A glutamate lies amid the aromatic and aliphatic side chains of this binding site, a negative charge on a largely oily surface. The target is an ABC transporter substrate-binding protein from Pseudomonadota, possibly a single domain of it, and the binder is a 71-residue minibinder. All structures and changes in binding described here are computed, not measured.

Target: MKPSRCLRPRSSMSNVKISLLIACFATANLVAHPSEPNIYKCSTPAVTMLQEMSNTLMKEYAHEKTKLKDSTAIKSYAKRVTSNALLPSLDAEYMAKQIVGRYHWNNARSRDKQAFVESYKTLIAMEYSDFLLDSSNDENHLKFYPSRRNTPAQTIVLATVNTDRKKSTIGFYMHCVNNTVINNLPYKTWMIYDITLDNISYLDQFKVAASSTVRNSGLPGLTKKINEMIAKRKD

Starting binder: RRRYFLLSFFFGRFMIDFLEAIERLGYNDDGTPFSRKQLRLFFRKSFELFLDGEFGDPRAIDRVRREVVRA

The predicted pose of the binder on its target:
């Protein structure tokens, strides 16, 4: 009398087939995938990439605005735009590493690195989804221009922001790397790794502000602090 | 008076609110604009408030402004 456990290979093969189907659907369901990956390609000047991305997003918003009746719809649109266009151009893993510093990053557990990066990405997405686009008939487009500090590997793209009383310069610090969000591209992409306001680095300020938490409580401590802020912001 | 200039390329609400804080509070008592060093300190201390969930408190931002003026 043969044990029924001799049929485990068939059960194992069924489980493998099920897992493969789920993975295929999950990959296809990541069709909230980024806008055309070619727009990030490093053979395109970074200034052109950011200008075209901005123009496309403004055009899409102008079209979608007629359908957006309330703040919930606007937030959903902003979250989709952030996830589809902006996050694939942000090197959040590189930025997270810089924020915590080399010593603490290299000595952290892989799960703690992953948890911190995911919390940081969630914070970014929340920050952008709270932002309202108020330009339905406004011809003010964000204009980008190159800085003088450019190499094939690194470039800075500038934009000017005008308020009623002040003109500020935003710097987008970009490097040409293998994309850490869009998998299996046969080419490197421009990714933003820092943003400056009047030459003040966002990344440097985050690093300094986080330094005592990282020193005293490691990546889990900083992750907890970010998650608490995220929880306070949810309505 | 919303501006869309930061939507596509910035870290959202903190930076918009900080730009507004500079426009309102980014001046010394004699009316001169903050220097780059003062702006860096103002940015850092404001970001510390943001991480603690206190950046939306006008009293906290005003205290930070006073600290920057005296530094």
């Amino acid at each position: 009398m043969k044990p029924s456990r001799c049929l485990r290979p068939r059960s194992s093969m069924s489980n493998v087939k099920i897992s493969l189907l789920i993975a295929c659907f999950a990959t296809a369901n990541l069709v909230a995938h980024p806008s055309e990956p070619n727009i990030y390609k490093c053979s395109t000047p970074a200034v052109t990439m950011l200008q075209e991305m901005s123009n496309t997003l403004m055009k899409e918003y102008a079209h979608e605005k007629t359908k957006l009746k309330d703040s919930t719809a606007i937030k959903s649109y902003a979250k989709r735009v952030t996830s589809n266009a902006l996050l694939p151009s942000l090197d959040a893993e590189y930025m997270a590493k810089q924020i915590v510093g080399r010593y603490h990053w290299n000595n952290a557990r892989s799960r703690d690195k992953q948890a911190f990066v995911e919390s940081y990405k969630t914070l970014i997405a929340m920050e952008y989804s709270d932002f309202l686009l108020d330009s339905s008939n406004d011809e003010n487009h964000l204009k980008f221009y190159p800085s003088r500090r450019n190499t094939p590997a690194q470039t800075i793209v500038l934009a000017t922001v005008n308020t009623d009383r002040k003109k500020s310069t935003i710097g987008f610090y970009m490097h040409c790397v293998n994309n850490t969000v869009i998998n299996n591209l046969p080419y490197k992409t421009w990714m933003i790794y820092d943003i400056t306001l009047d030459n003040i680095s966002y990344l440097d300020q985050f690093k300094v502000a986080a330094s005592s938490t990282v020193r005293n409580s490691g990546l889990p401590g900083l992750t907890k602090k970010i998650n608490e802020m995220i929880a306070k912001r949810k309505d | 008076r919303r501006r869309y200039f930061l939507l596509s390329f910035f870290f959202g609400r903190f930076m918009i609110d900080f730009l507004e804080a500079i426009e309102r509070l980014g001046y010394n008592d004699d009316g001169t604009p903050f220097s780059r060093k003062q702006l860096r300190l103002f940015f850092r201390k404001s970001f510390e408030l943001f991480l603690d969930g206190e950046f939306g408190d006008p009293r906290a931002i005003d205290r930070v402004r006073r600290e920057v003026v005296r530094a």

Initially, binder helix 1 meets target M53 and Y128, helix 2 meets that glutamate, E127, along with L197, and helix 3 lies along target Y202, F206 and A209. Each design is built on the best design so far and compared with it.

## Design 1

What do Y4F, I16F and L51I do together?

They are predicted to diminish binding. Binder loop residue 4 still touches target N140, and F16 in helix 2 newly reaches target F131. In helix 3, residue 51 trades target F206 and A209 for M229, possibly a poor exchange, though no edit is isolated.

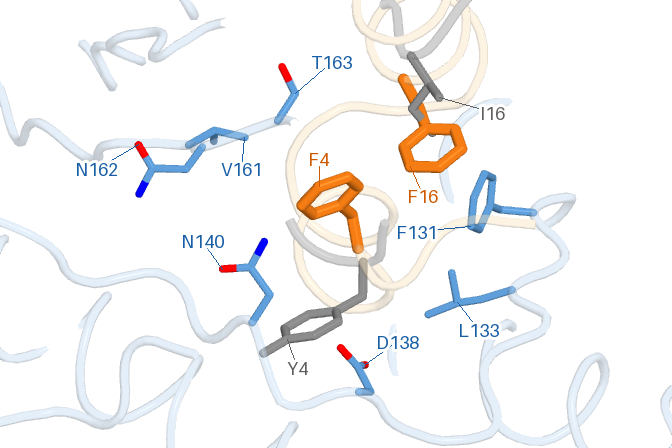
Y4F and I16F near target F131 and N140, with old side chains gray, new ones orange and target residues blue. Each close-up shows one of several predicted models, with close polar atoms joined by dashes; the text counts only contacts that most of the models share.

## Design 2

How does the binder fare with Y4H, F10G and R44Q?

It comes out far behind in the prediction. Binder H4 leaves target N140, while Q44 keeps target V208. In helix 1, residue 10 loses its backbone hydrogen bond to target Y128, and neighboring F11 loses target I195. Flexible glycine may unsettle this helix.

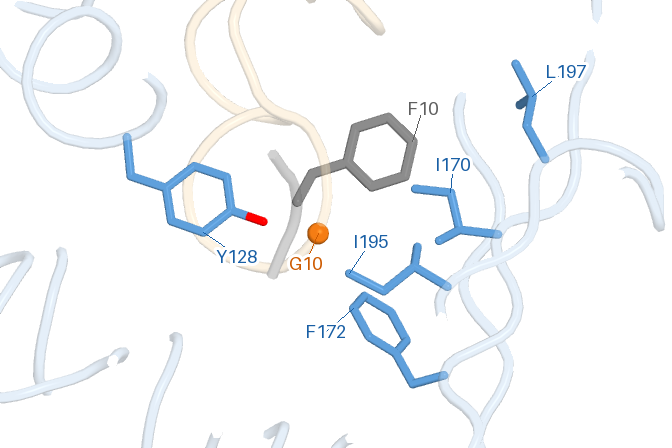
F10G beside target Y128, F172 and I195.

## Design 3

What follows from G12L, L19D and R44T?

Computed binding goes down sharply, and no reliable complex emerges. Previously, binder G12 grazed target E127 and Y128, L19 met target L197, and R44 met target V208. Crowding the loop at position 12 or placing a charge against leucine could each contribute.

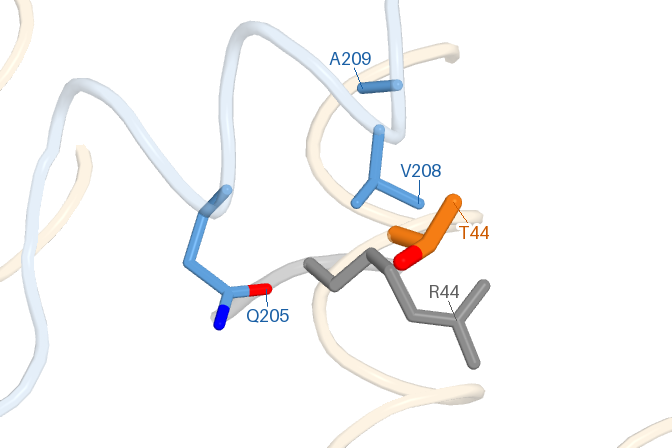
R44T near target Q205, V208 and A209.

## Design 4

What does reversing a charge in helix 2 with R13D do?

It is predicted to boost binding. The binder's arginine sat near the target's similarly charged R233; aspartate forms a salt bridge there and keeps the backbone hydrogen bonds to target E127. That attraction apparently outweighs having the target's acidic E127 and D130 nearby. R13D is carried forward.

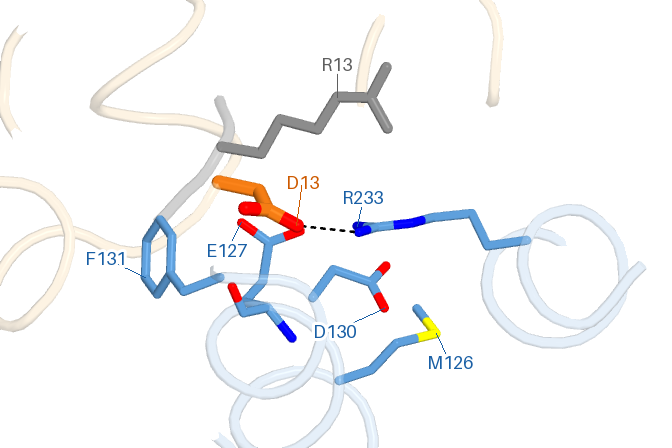
R13D among target E127, D130 and R233.

## Design 5

Where do D13P, E23D and L39E leave the design?

The predicted effect is strongly negative. Binder P13 touches target L123 and M126 but gives up the E127 hydrogen bonds and R233 salt bridge. Proline lacks both a charge and a backbone NH, making it a plausible cause. Binder D23 still bonds to target T163, while E39 pairs with target R165 and K166 but approaches acidic D198.

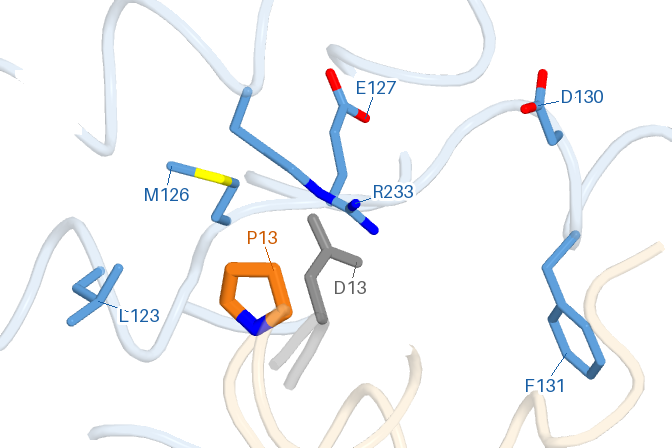
D13P beside target M126, E127 and R233.

## Design 6

How does L39F, in helix 3, perform alone?

It is expected to hurt considerably. Leucine only brushed target K166 and I200, whereas the ring rests against target L197 and I200. Meanwhile, binder R36 loses its hydrogen bond and packing with target N199. The bulkier residue may disturb the fit along this target loop.

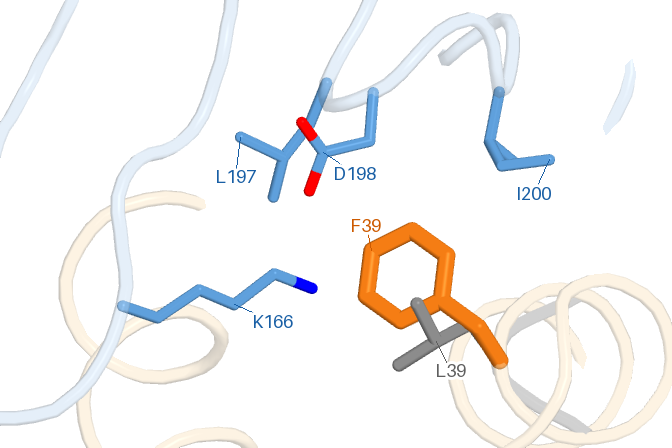
L39F near target K166, L197 and I200.

## Design 7

What happens with L6F, F9V and R36Y?

Computed binding falls steeply. In helix 1, F6 exchanges target M58 for L57 and F144, while V9 only skims the patch where phenylalanine engaged target M53, L57 and L86. Binder Y36 retains target N199 and adds I200. Backbone hydrogen bonds to target E127 and Y128 are lost, suggesting that the reshaped helix 1 seats differently.

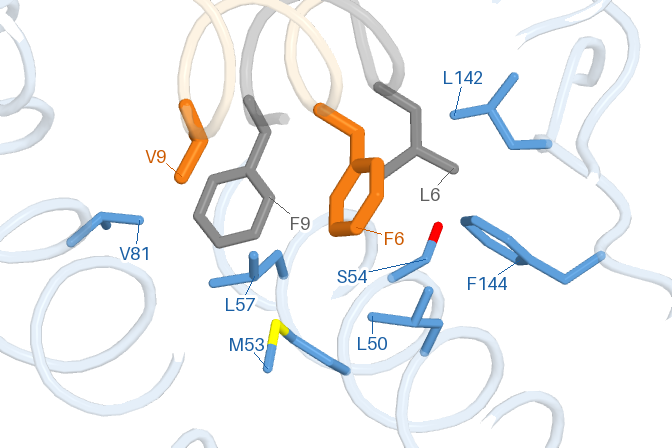
L6F and F9V facing target M53, L57 and F144.

## Design 8

What is the effect of F5L in helix 1?

It is predicted to diminish binding greatly. Phenylalanine contacted target M58 and Y61, but leucine reaches only M58. Losing the contact between aromatic rings probably matters, although binder F47 also loses target Q205.

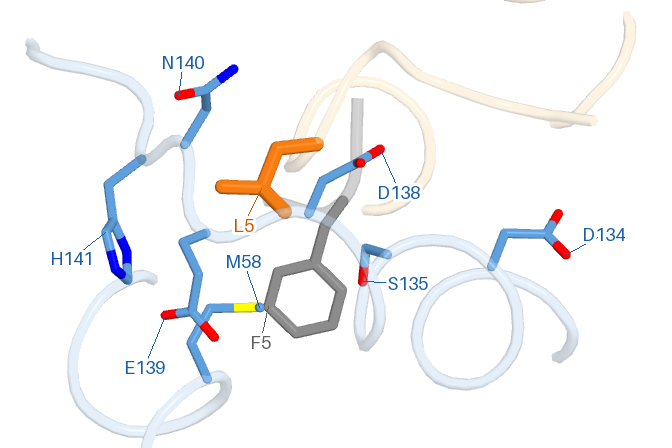
F5L near target M58, D134 and N140.

## Design 9

And the same substitution in helix 2, F14L?

This design lands far behind in the prediction. Its backbone hydrogen bond to target E127 survives, so the residue's own contacts do not explain the result. Binder D13 loses its bridge to target R233, and F18 loses target L197, hinting that the ring helps position helix 2.

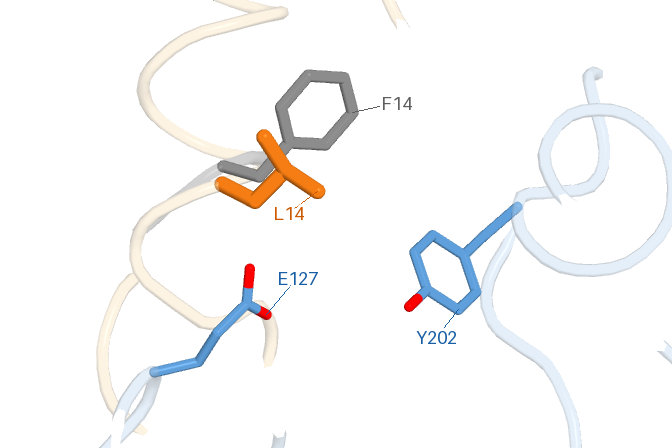
F14L beside target E127 and Y202.

## Design 10

What comes of shortening a loop side chain with E54D?

Computed binding is essentially unchanged. Glutamate had no lasting target contact, and aspartate forms a salt bridge with target K232. Such a pair may be worth little in a mobile loop, where water competes. The edit is not kept.

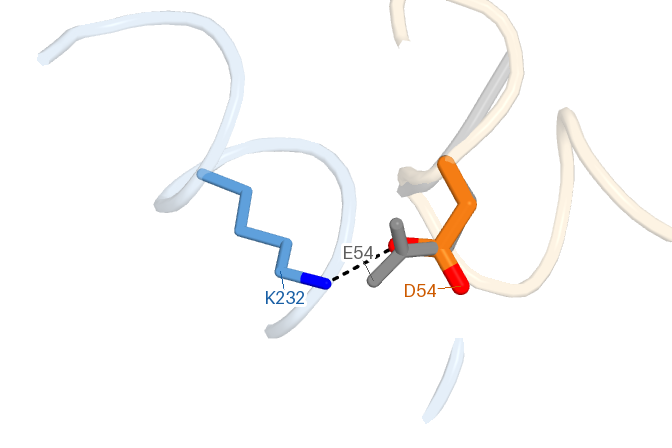
E54D next to target K232.

## Design 11

How do F9L, L19G and E48K play out?

They are expected to hurt badly, and the binder cannot be placed with confidence. The original residues met target M53, L57 and L86 (from F9), L197 (from L19) and A209 (from E48). Reduced hydrophobic coverage is a reasonable guess, but the edits cannot be separated.

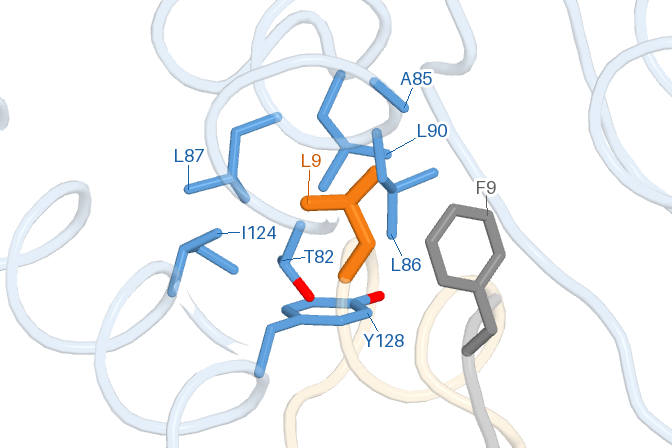
F9L, overlaid on the earlier design's pose, near target A85, L86 and Y128.

## Design 12

What about R2Q, F47A and L51Q?

The predicted effect is heavily negative, with no dependable bound arrangement. Binder R2 had a backbone hydrogen bond to target N137, while F47 and L51 together covered target Y202, Q205, F206, A209 and A210. Small alanine and polar glutamine probably suit that mostly nonpolar surface poorly.

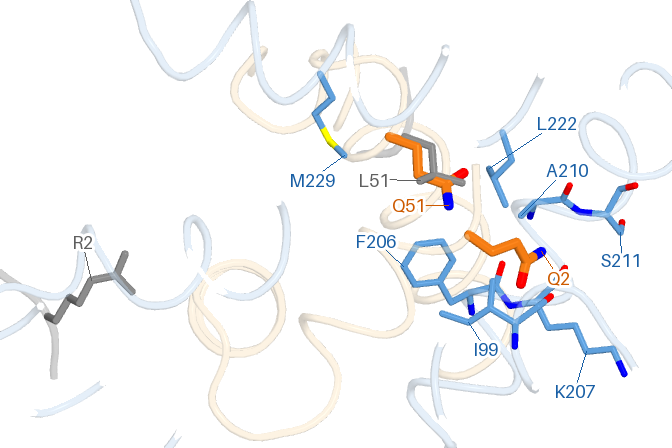
L51Q and R2Q, overlaid on the earlier design's pose, with target F206, A210 and M229.

## Design 13

Which way does F50I, in helix 3, move the prediction?

Computed binding goes far down. The ring spanned target L123, E127 and M229; isoleucine retains only M229. Backbone hydrogen bonds to target E127 and Y128 are also lost, and new polar contacts with target D134 and K232 apparently cannot compensate.

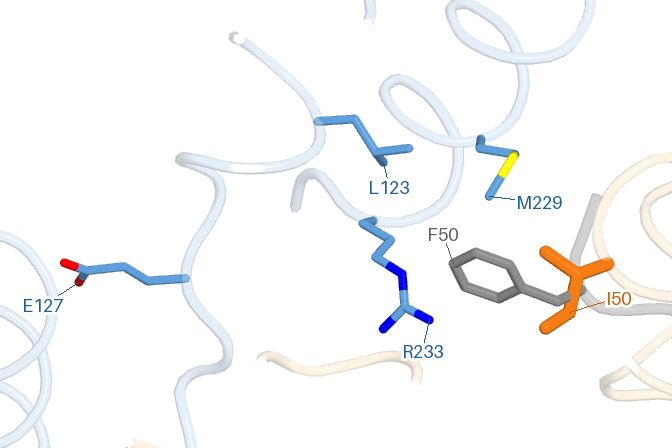
F50I among target L123, E127 and M229.

## Design 14

What does adding a hydroxyl with F47Y do?

It is predicted to diminish binding severely. Phenylalanine nestled against target Y202, Q205 and F206, but the tyrosine variant yields no trustworthy complex. The site may offer the hydroxyl neither room nor a hydrogen-bond partner.

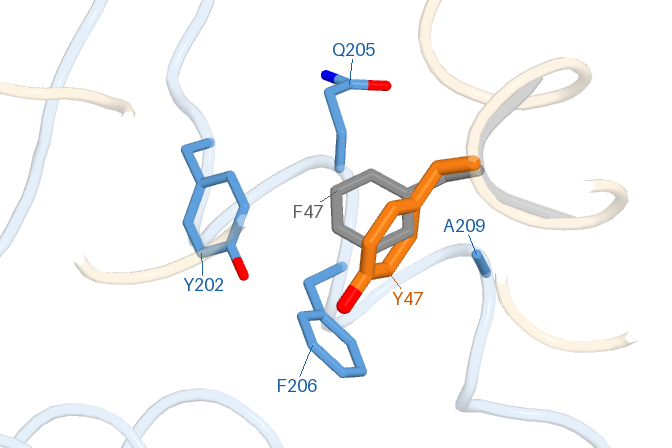
F47Y, overlaid on the earlier design's pose, beside target Y202, Q205 and F206.

## Design 15

How do R36K, L39K and F43M, all in helix 3, fare?

They come out ahead in the prediction and are carried forward. Binder K39 forms a salt bridge with target D198 and lies against I200, despite the target's positive K166 nearby. Binder K36 loses the hydrogen bond to target N199 but touches both N199 and I200, while M43 keeps target I200 and Q205 and releases Y202. Flexible chains may suit this target loop, though no single edit can claim the gain.

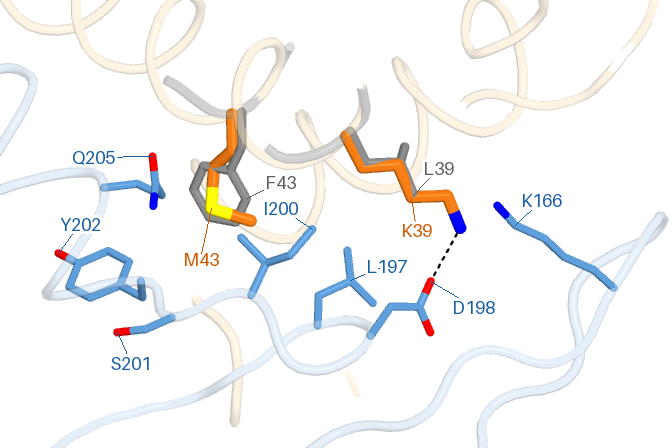
F43M and L39K near target D198, I200 and Y202.

## What the target favors

The best design overall combines R13D, R36K, L39K and F43M, and comes out far ahead of the start in the prediction.

Final binder: RRRYFLLSFFFGDFMIDFLEAIERLGYNDDGTPFSKKQKRLFMRKSFELFLDGEFGDPRAIDRVRREVVRA

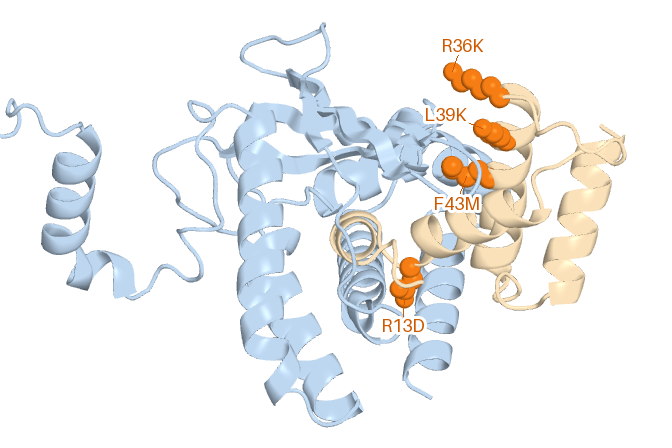
The final complex, with the target pale blue, the binder pale orange and side chains that differ from the start as orange spheres.

The predictions favor an interface carried by phenylalanines. Single edits support binder F5 against target Y61, F47 against target Y202 and F206, F50 against target L123 and M229, and F14, perhaps as structural support. Combined edits suggest, less firmly, keeping binder F9 and F10 near target M53 and L86, L19 against target L197, and L51 against target F206.

Around this core, the predictions favor complementary charges: aspartate at binder position 13 facing target R233 and, alongside K36 and M43, lysine at position 39 facing target D198. Both improved designs preserve the backbone hydrogen bonds to target E127 and Y128.

The predictions disfavor replacing the key rings with smaller aliphatic groups, adding a hydroxyl at binder position 47 or placing phenylalanine at 39. Glycine and proline in the contacting helices also look risky, although they appear only in combinations. A new contact alone is no assurance of better computed binding, especially if existing ones are lost.